# Nanobody variants against DNA polymerase beta

The target is DNA polymerase beta from Chromatiaceae.

Target sequence: MQPTADNTRPPFDFSKLKARWAREQAETSAESSRLRDQVSREVPPILRRYGVGRAYLFGSIAEGRAHARSDVDLLVMDVPAAIYWDLRHDLEQALGRPLDLLTQDDDPVLVGKIIARGELIDGPHP

Starting nanobody, numbered sequentially along the chain: QVQLQESGGGLVQAGGSLRLSCAASGSTSGIRIMGWYRQAPGKQREFVAISKGDKLHYAGSVKGRFTISRDNAKNTVYLQMNSLEPEDTAVYYCNVDRRSAGYWGQGTQVTVSA

Predicted complex (target, then binder):
């Protein structure tokens, strides 16, 4: 039989844990903002050079949960198969970090969710 | 990490055939896209073929002559190249895309003599 925790008598000082959590949340929010700004600056000119469609940011950066090692998660519409790897290469070079690049040809349920909930970073609003 | 091992290149006469293979190893779960590009001396890298989801796509210059296929159990992509022409001479690169990262092989030389 496991001992039950006594909610009215804290066995540990949680103030250091709460401070750590608050600091970590502030760090991820700041990092997400920095990465979102980088993406918004560097990605659209590349997409326009290739003539591709609307682009959406999703994942940890869009949700404000990114950390220093987070990947960039992009959905780009109207990407011809012939240019996929060239586009990926140029985006990765500009961003300087790993890229998860989805297109219109990926799972349509996932693509639809990203269009509905993701952050539009290039192209006209739907 | 994903490691790519390409094979099957070589010297062949015009009209001949070669089959390229590229085996992926390491952290291979979640590979979405496998494909082939090529680069001839002094030219830009050129798309050849890609297997993306259940769709296959080819460059116009190789359509009808080249066939891409995959063996997902072996994490291997193949390029069957038939009716080879001298302009097919290039280094052929295998490419794979695992969700967060793309990987390139070292390339295999294909030389088609007249």
């Amino acid at each position: 039989m496991q001992p039950t925790a006594d909610n009215t008598r804290p066995p540990f000082d949680f103030s250091k844990l709460k401070a750590r959590w608050a600091r970590e949340q502030a760090e991820t929010s700041a990092e997400s903002s920095r990465l979102r700004d980088q993406v918004s600056r560097e990605v659209p000119p590349i997409l326009r050079r290739y003539g591709v469609g609307r682009a959406y940011l999703f994942g940890s950066i869009a949700e404000g949960r990114a950390h220093a090692r987070s990947d960039v998660d992009l959905l780009v519409m109207d990407v011809p198969a012939a240019i996929y790897w060239d586009l990926r290469h140029d985006l990765e070079q500009a961003l300087g970090r790993p890229l998860d690049l989805l297109t219109q040809d990926d799972d349509p349920v996932l693509v639809g969710k990203i269009i509905a909930r993701g952050e539009l970073i290039d192209g006209p609003h739907p | 990490q994903v490691q790519l091992q390409e094979s099957g290149g070589g010297l062949v006469q015009a009209g001949g055939s070669l089959r390229l293979s590229c085996a992926a190893s390491g952290s291979t779960s979640g590979i979405r896209i496998m494909g082939w590009y090529r680069q001839a001396p002094g030219k830009q890298r050129e798309f050849v073929a890609i297997s993306k989801g259940d769709k296959l796509h080819y460059a116009g210059s190789v359509k009808g002559r080249f066939t891409i296929s995959r063996d997902n159990a072996k994490n291997t992509v193949y390029l069957q190249m038939n009716s080879l022409e001298p302009e097919d001479t290039a280094v052929y690169y295998c490419n794979v895309d695992r969700r967060s990262a793309g990987y390139w092989g070292q390339g295999t030389q294909v030389t088609v003599s007249a």

All structures and binding changes here are computed predictions, not laboratory observations.

## 1. I50→T and H57→N

In the binder's CDR2, I50 rests against target Y84 and H57 against target A81, both on a helix. Predicted call: the pair enhances binding and becomes the baseline.

T50 only grazes target A81, and N57 keeps its contact there. Binder K52 gains packing against target D106 and loses it against T103. These contacts neither explain the gain nor show which edit supplies it.

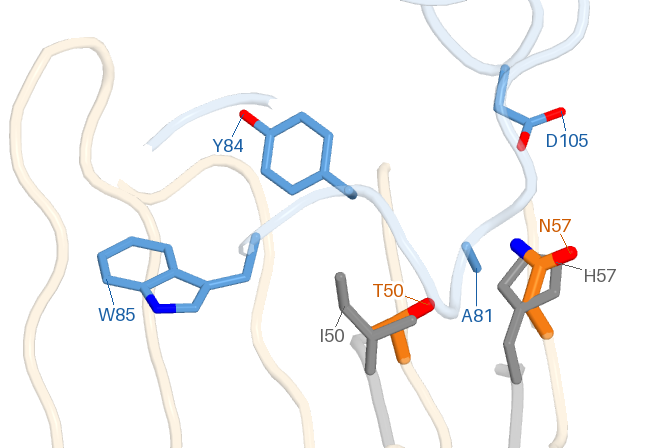
I50→T and H57→N near target A81, Y84, W85 and D105, with old side chains gray, new ones orange and target residues blue. In every panel, a dashed line is a polar contact in that particular model; the discussion ignores those that don't recur across predictions.

## 2. N57→H

Binder N57 lies against target A81. Restoring histidine has a favorable predicted effect on binding, and the edit is kept.

H57 holds that contact and adds a hydrogen bond to target D105, probably because its ring can span helix and loop. Framework R45 also gains a salt bridge to target D86. The earlier gain therefore seems to belong to T50.

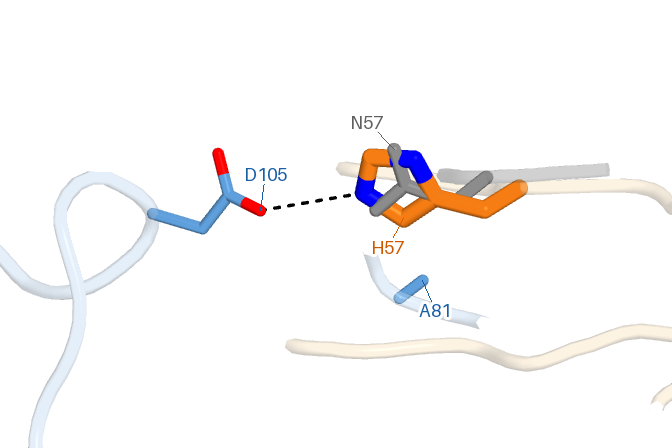
N57→H with target A81 and D105.

## 3. A101→S

A101, in the binder's CDR3, just brushes target R88. Against the baseline, serine likely ties on binding, so alanine stays.

S101 makes the same marginal contact, and its hydroxyl appears to find no partner.

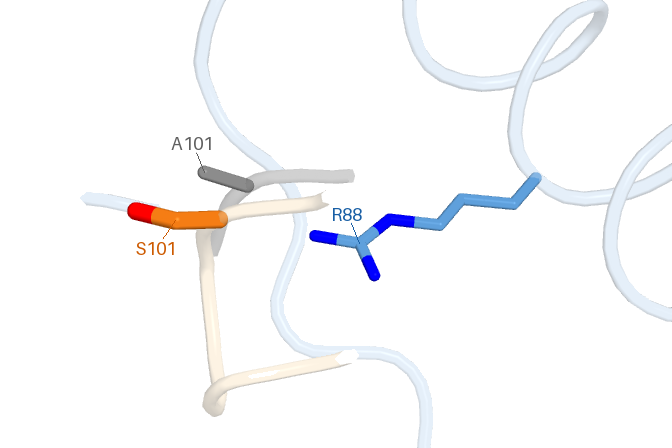
A101→S beside target R88.

## 4. D97→K

CDR3 residue D97 hydrogen-bonds to target Y84, leans on Y84 and W85, and forms a salt bridge with R88. The predicted binding call for lysine is a large loss, and the baseline stands.

The variant cannot be placed reliably on the target. Reversing the charge probably turns attraction to target R88 into repulsion.

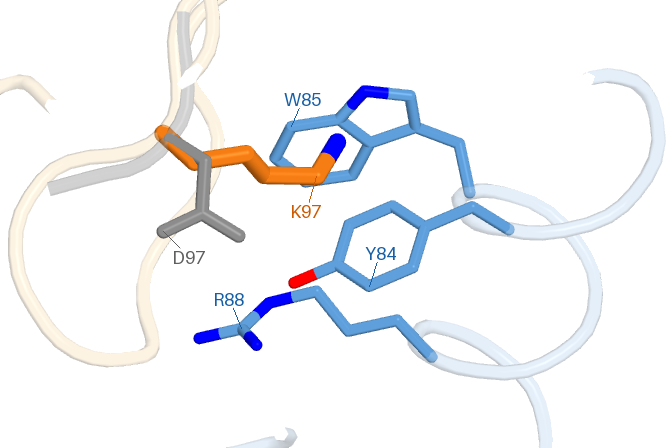
D97→K, overlaid on the earlier pose, with target Y84, W85 and R88.

## 5. R32→V

R32 in CDR1 forms a salt bridge with target D106 and a hydrogen bond to the backbone of L101, while sitting near the like-charged R88. With valine, the binder is predicted to bind far more weakly than the baseline, so R32 stays.

No dependable pose emerges. Valine can make neither polar interaction, which likely outweighs any relief from repulsion.

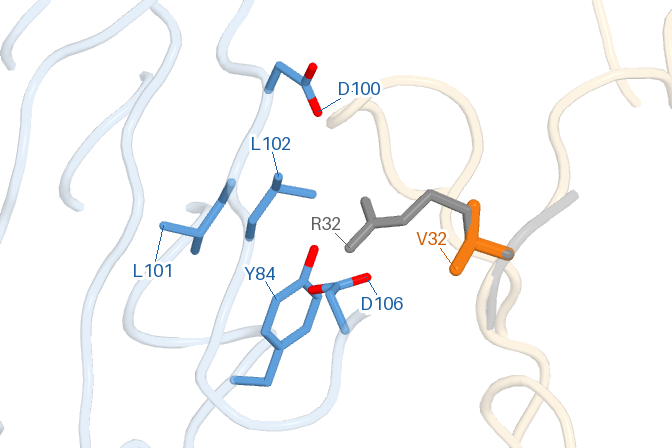
R32→V, overlaid on the earlier pose, with target Y84, D100, L101, L102 and D106.

## 6. D97→R

Binder D97 still touches target Y84 and W85 and pairs with R88. After the edit to arginine, predicted affinity is much lower, and the edit is dropped.

As with lysine, the placement is uncertain. A long, positive side chain seems poorly suited to a spot beside target R88.

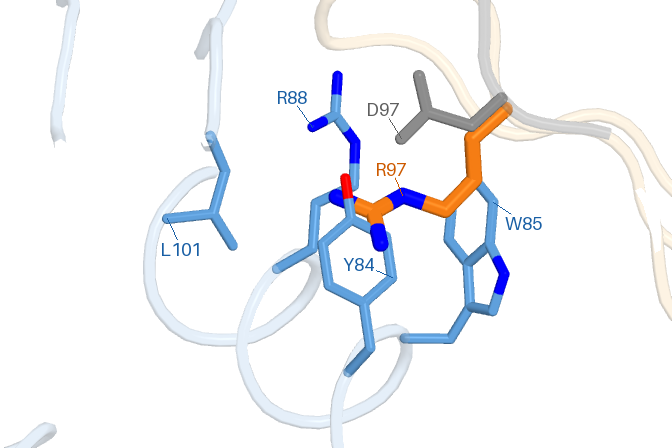
D97→R, overlaid on the earlier pose, with target Y84, W85, R88 and L101.

## 7. K52→W and D54→E

In CDR2, K52 hydrogen-bonds to target T103, lies along D105 and D106, and forms a salt bridge with D106. Binder D54 has no lasting target contact. Predicted call: the pair enhances binding, and both edits carry forward.

W52 covers target Y84, T103, D105 and D106 and hydrogen-bonds to D106, while E54 makes no steady contact. Binder R99 picks up target L102, and the R45 salt bridge disappears. The broad indole plausibly fills the space between helix and loop, though this variant does not separate the edits.

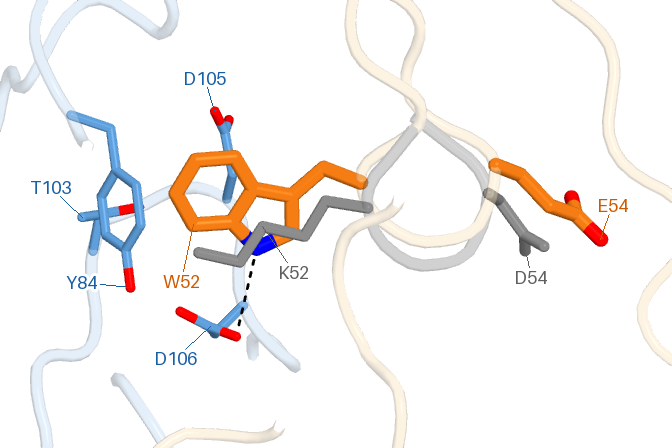
K52→W and D54→E with target Y84, T103, D105 and D106.

## 8. D97→L

In this baseline, binder D97 touches and hydrogen-bonds to target Y84 but no longer pairs with R88. Leucine's predicted effect is favorable for binding, and it joins the baseline.

L97 nestles against both target Y84 and W85, suggesting that these aromatic rings suit a hydrophobic neighbor. Binder R32 gives up a hydrogen bond to target Y84, escapes its closeness to R88 and gains a salt bridge with D100.

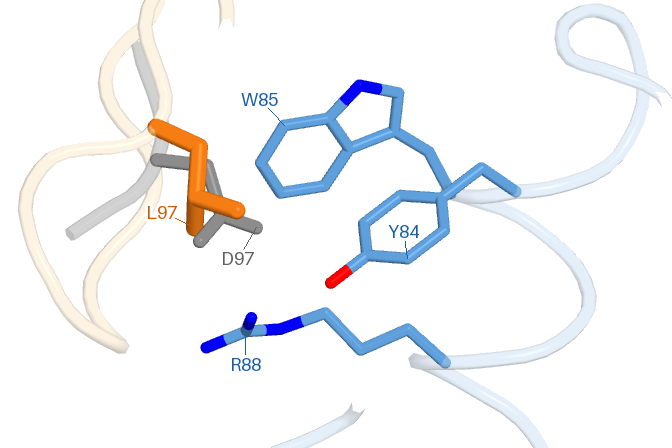
D97→L with target Y84, W85 and R88.

## 9. R32→Y

Binder R32 now bridges to target D100 and D106 and hydrogen-bonds to the L101 backbone. Against the baseline, tyrosine likely loses heavily on binding and is not kept.

The variant has no trustworthy pose. Tyrosine offers size and a hydroxyl, but presumably cannot replace a positive charge between two aspartates.

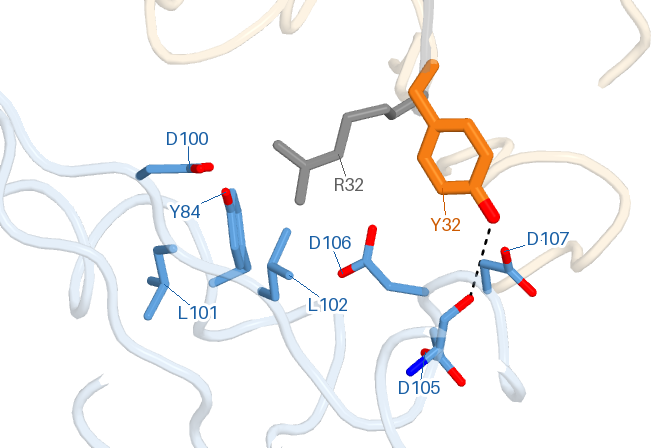
R32→Y with target Y84, D100, L101, L102, D105, D106 and D107.

## 10. T50→L

Binder T50 makes only glancing contact with target A81. The predicted binding call for leucine is a gain, giving a new baseline.

L50 sits firmly against target A81, while framework F47 loses its contact there. Hydrophobicity alone cannot explain this, since threonine appeared to beat isoleucine. Leucine, which branches farther from the backbone than either, may simply fit better.

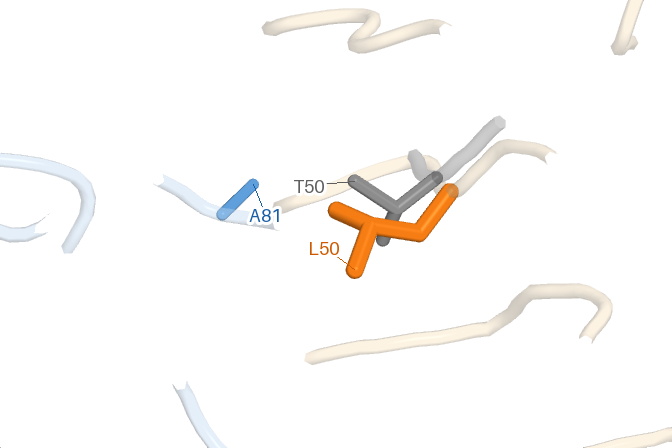
T50→L beside target A81.

## 11. W52→K

Binder W52 spans target Y84, T103, D105 and D106, with a hydrogen bond to D106. With lysine restored, the binder is expected to bind far more weakly, so tryptophan remains.

K52 recovers its bonds to target T103 and D106 but misses Y84. Elsewhere, binder R32 loses target L102, and K55 and N95 lose hydrogen bonds to target Q104 and W85. Because E54 is unchanged, this isolates the value of W52, whose ring probably steadies the surrounding interface.

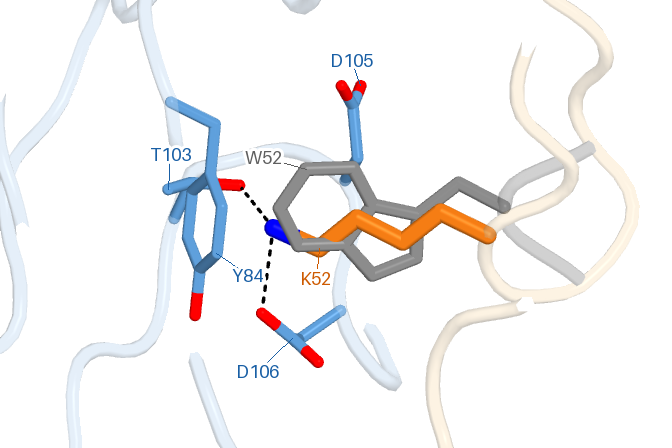
W52→K with target Y84, T103, D105 and D106.

## 12. R99→S

CDR3 residue R99 only skims target D100. After the edit to serine, predicted affinity is much lower, and the baseline holds.

No reliable pose is found, which so faint a contact does not explain. Arginine may supply longer-range attraction to the acidic surface or support the shape of CDR3.

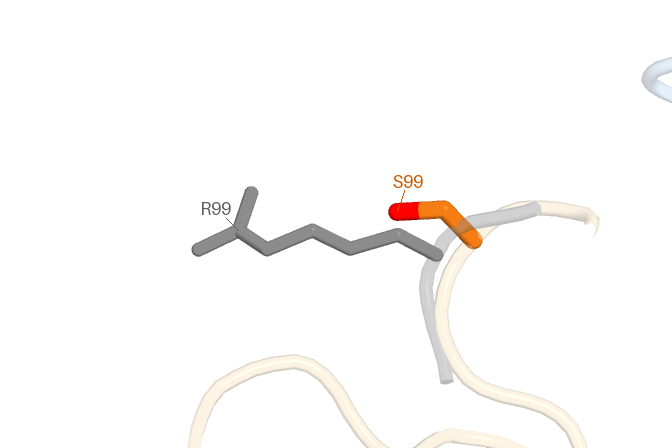
R99→S, overlaid on the earlier pose, with no target residue close enough to draw.

## 13. R99→Y and A101→G

Binder R99 and A101 lightly touch target D100 and R88, respectively. Predicted call: the pair sharply reduces binding, and neither edit is kept.

The pose is again uncertain. Losing arginine may matter, as with serine, and glycine may loosen CDR3, but their shares cannot be separated.

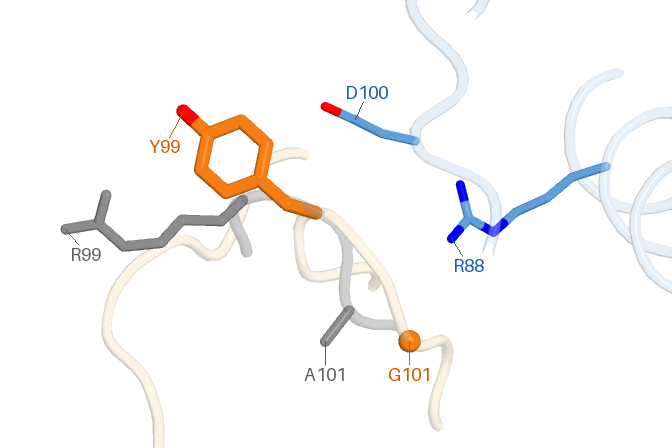
R99→Y and A101→G with target R88 and D100.

## 14. N95→L

N95 in CDR3 both rests against and hydrogen-bonds to target W85. Leucine's predicted effect is unfavorable for binding, so N95 stays.

L95 keeps the contact but cannot make the hydrogen bond, a likely source of the loss. Binder Y37 also leaves target W85, and R32 loses target D100 and L102. New hydrogen bonds from R32 to target Y84 and from S100 to target D71 apparently do not compensate.

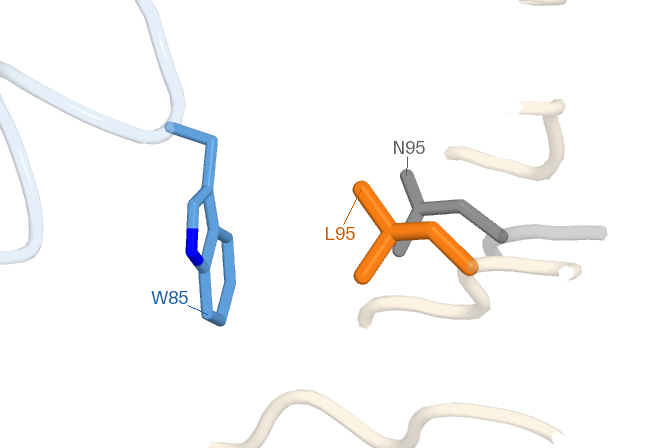
N95→L beside target W85.

## 15. L97→V

Binder L97 lies against target Y84 and W85. Compared with the baseline, valine likely loses badly on binding and is set aside.

V97 scarcely reaches target Y84, and binder N95 loses its hold on W85, although R45 and S100 gain polar contacts. This position seems to need leucine's reach as well as its hydrophobicity.

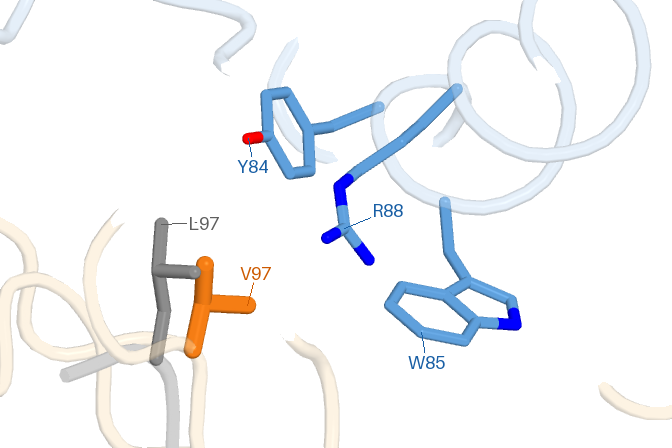
L97→V with target Y84, W85 and R88.

## 16. S100→E and G102→M

In CDR3, S100 touches target D100 and makes a backbone hydrogen bond with R88, while G102 grazes target W85 and R88. The predicted binding call for the pair is a large loss, leaving the baseline unchanged.

E100 keeps the backbone bond but brings negative charge near target D71. M102 contacts target W85, and binder R32 loses L102. Repulsion is a plausible cause, though methionine's bulk could also contribute.

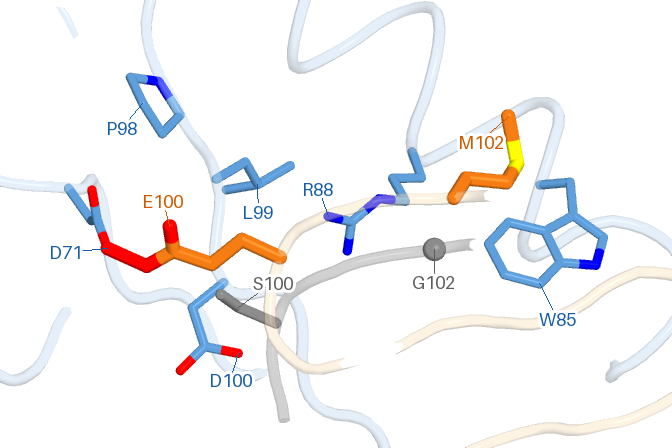
S100→E and G102→M with target D71, W85, R88, P98, L99 and D100.

## 17. R32→N

Binder R32 pairs with target D100 and D106, hydrogen-bonds to the L101 backbone and rests against L102. With asparagine, the binder is predicted to bind far more weakly, so arginine is retained.

The variant cannot be positioned with confidence. Like valine and tyrosine, asparagine lacks the charge that probably anchors CDR1.

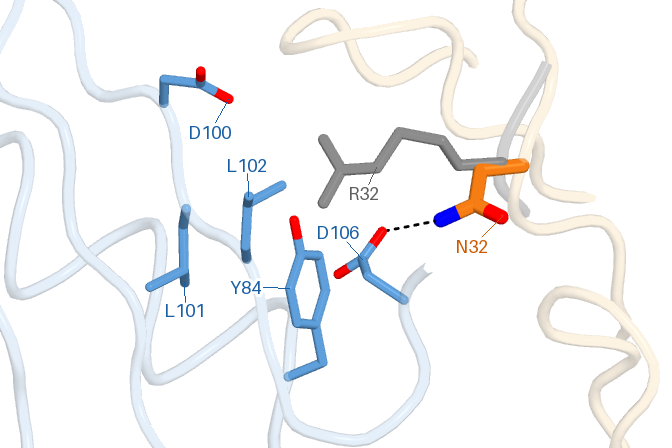
R32→N with target Y84, D100, L101, L102 and D106.

## The resulting design

The best design overall is the baseline set by variant 10: QVQLQESGGGLVQAGGSLRLSCAASGSTSGIRIMGWYRQAPGKQREFVALSWGEKLHYAGSVKGRFTISRDNAKNTVYLQMNSLEPEDTAVYYCNVLRRSAGYWGQGTQVTVSA

It differs from the start by I50→L, K52→W, D54→E and D97→L. Its modelled interface is confident, and its predicted binding is far better than the starting nanobody's.

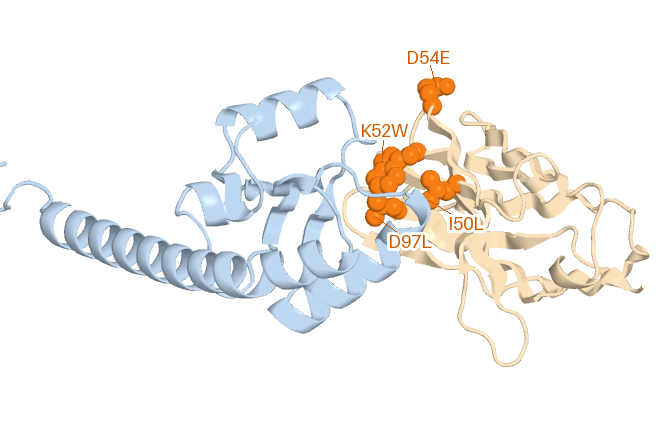
The final complex, with the target pale blue, the binder pale orange and side chains that differ from the start as orange spheres.

## What this target wants

On the target helix, the predictions favor well-fitted nonpolar side chains: binder L97 against Y84 and W85, and L50 against A81. Binder I33, Y37, F47 and W104 complete this surface but were never varied. Beside target W85, the hydrogen-bonding N95 is preferred to leucine.

On the acidic strand and loop, they favor binder R32 between target D100 and D106, with H57 and the unvaried K55 engaging D105. Position 52 does better with a broad tryptophan reaching from target Y84 to D106 than with lysine. Binder R99 is worth keeping despite its faint contact.

The predictions argue against replacing R32 or R99, and against a positive charge or a short valine at binder position 97. Less certainly, they disfavor an acid at binder position 100 near target D71, which was tried only together with a bulkier residue at 102.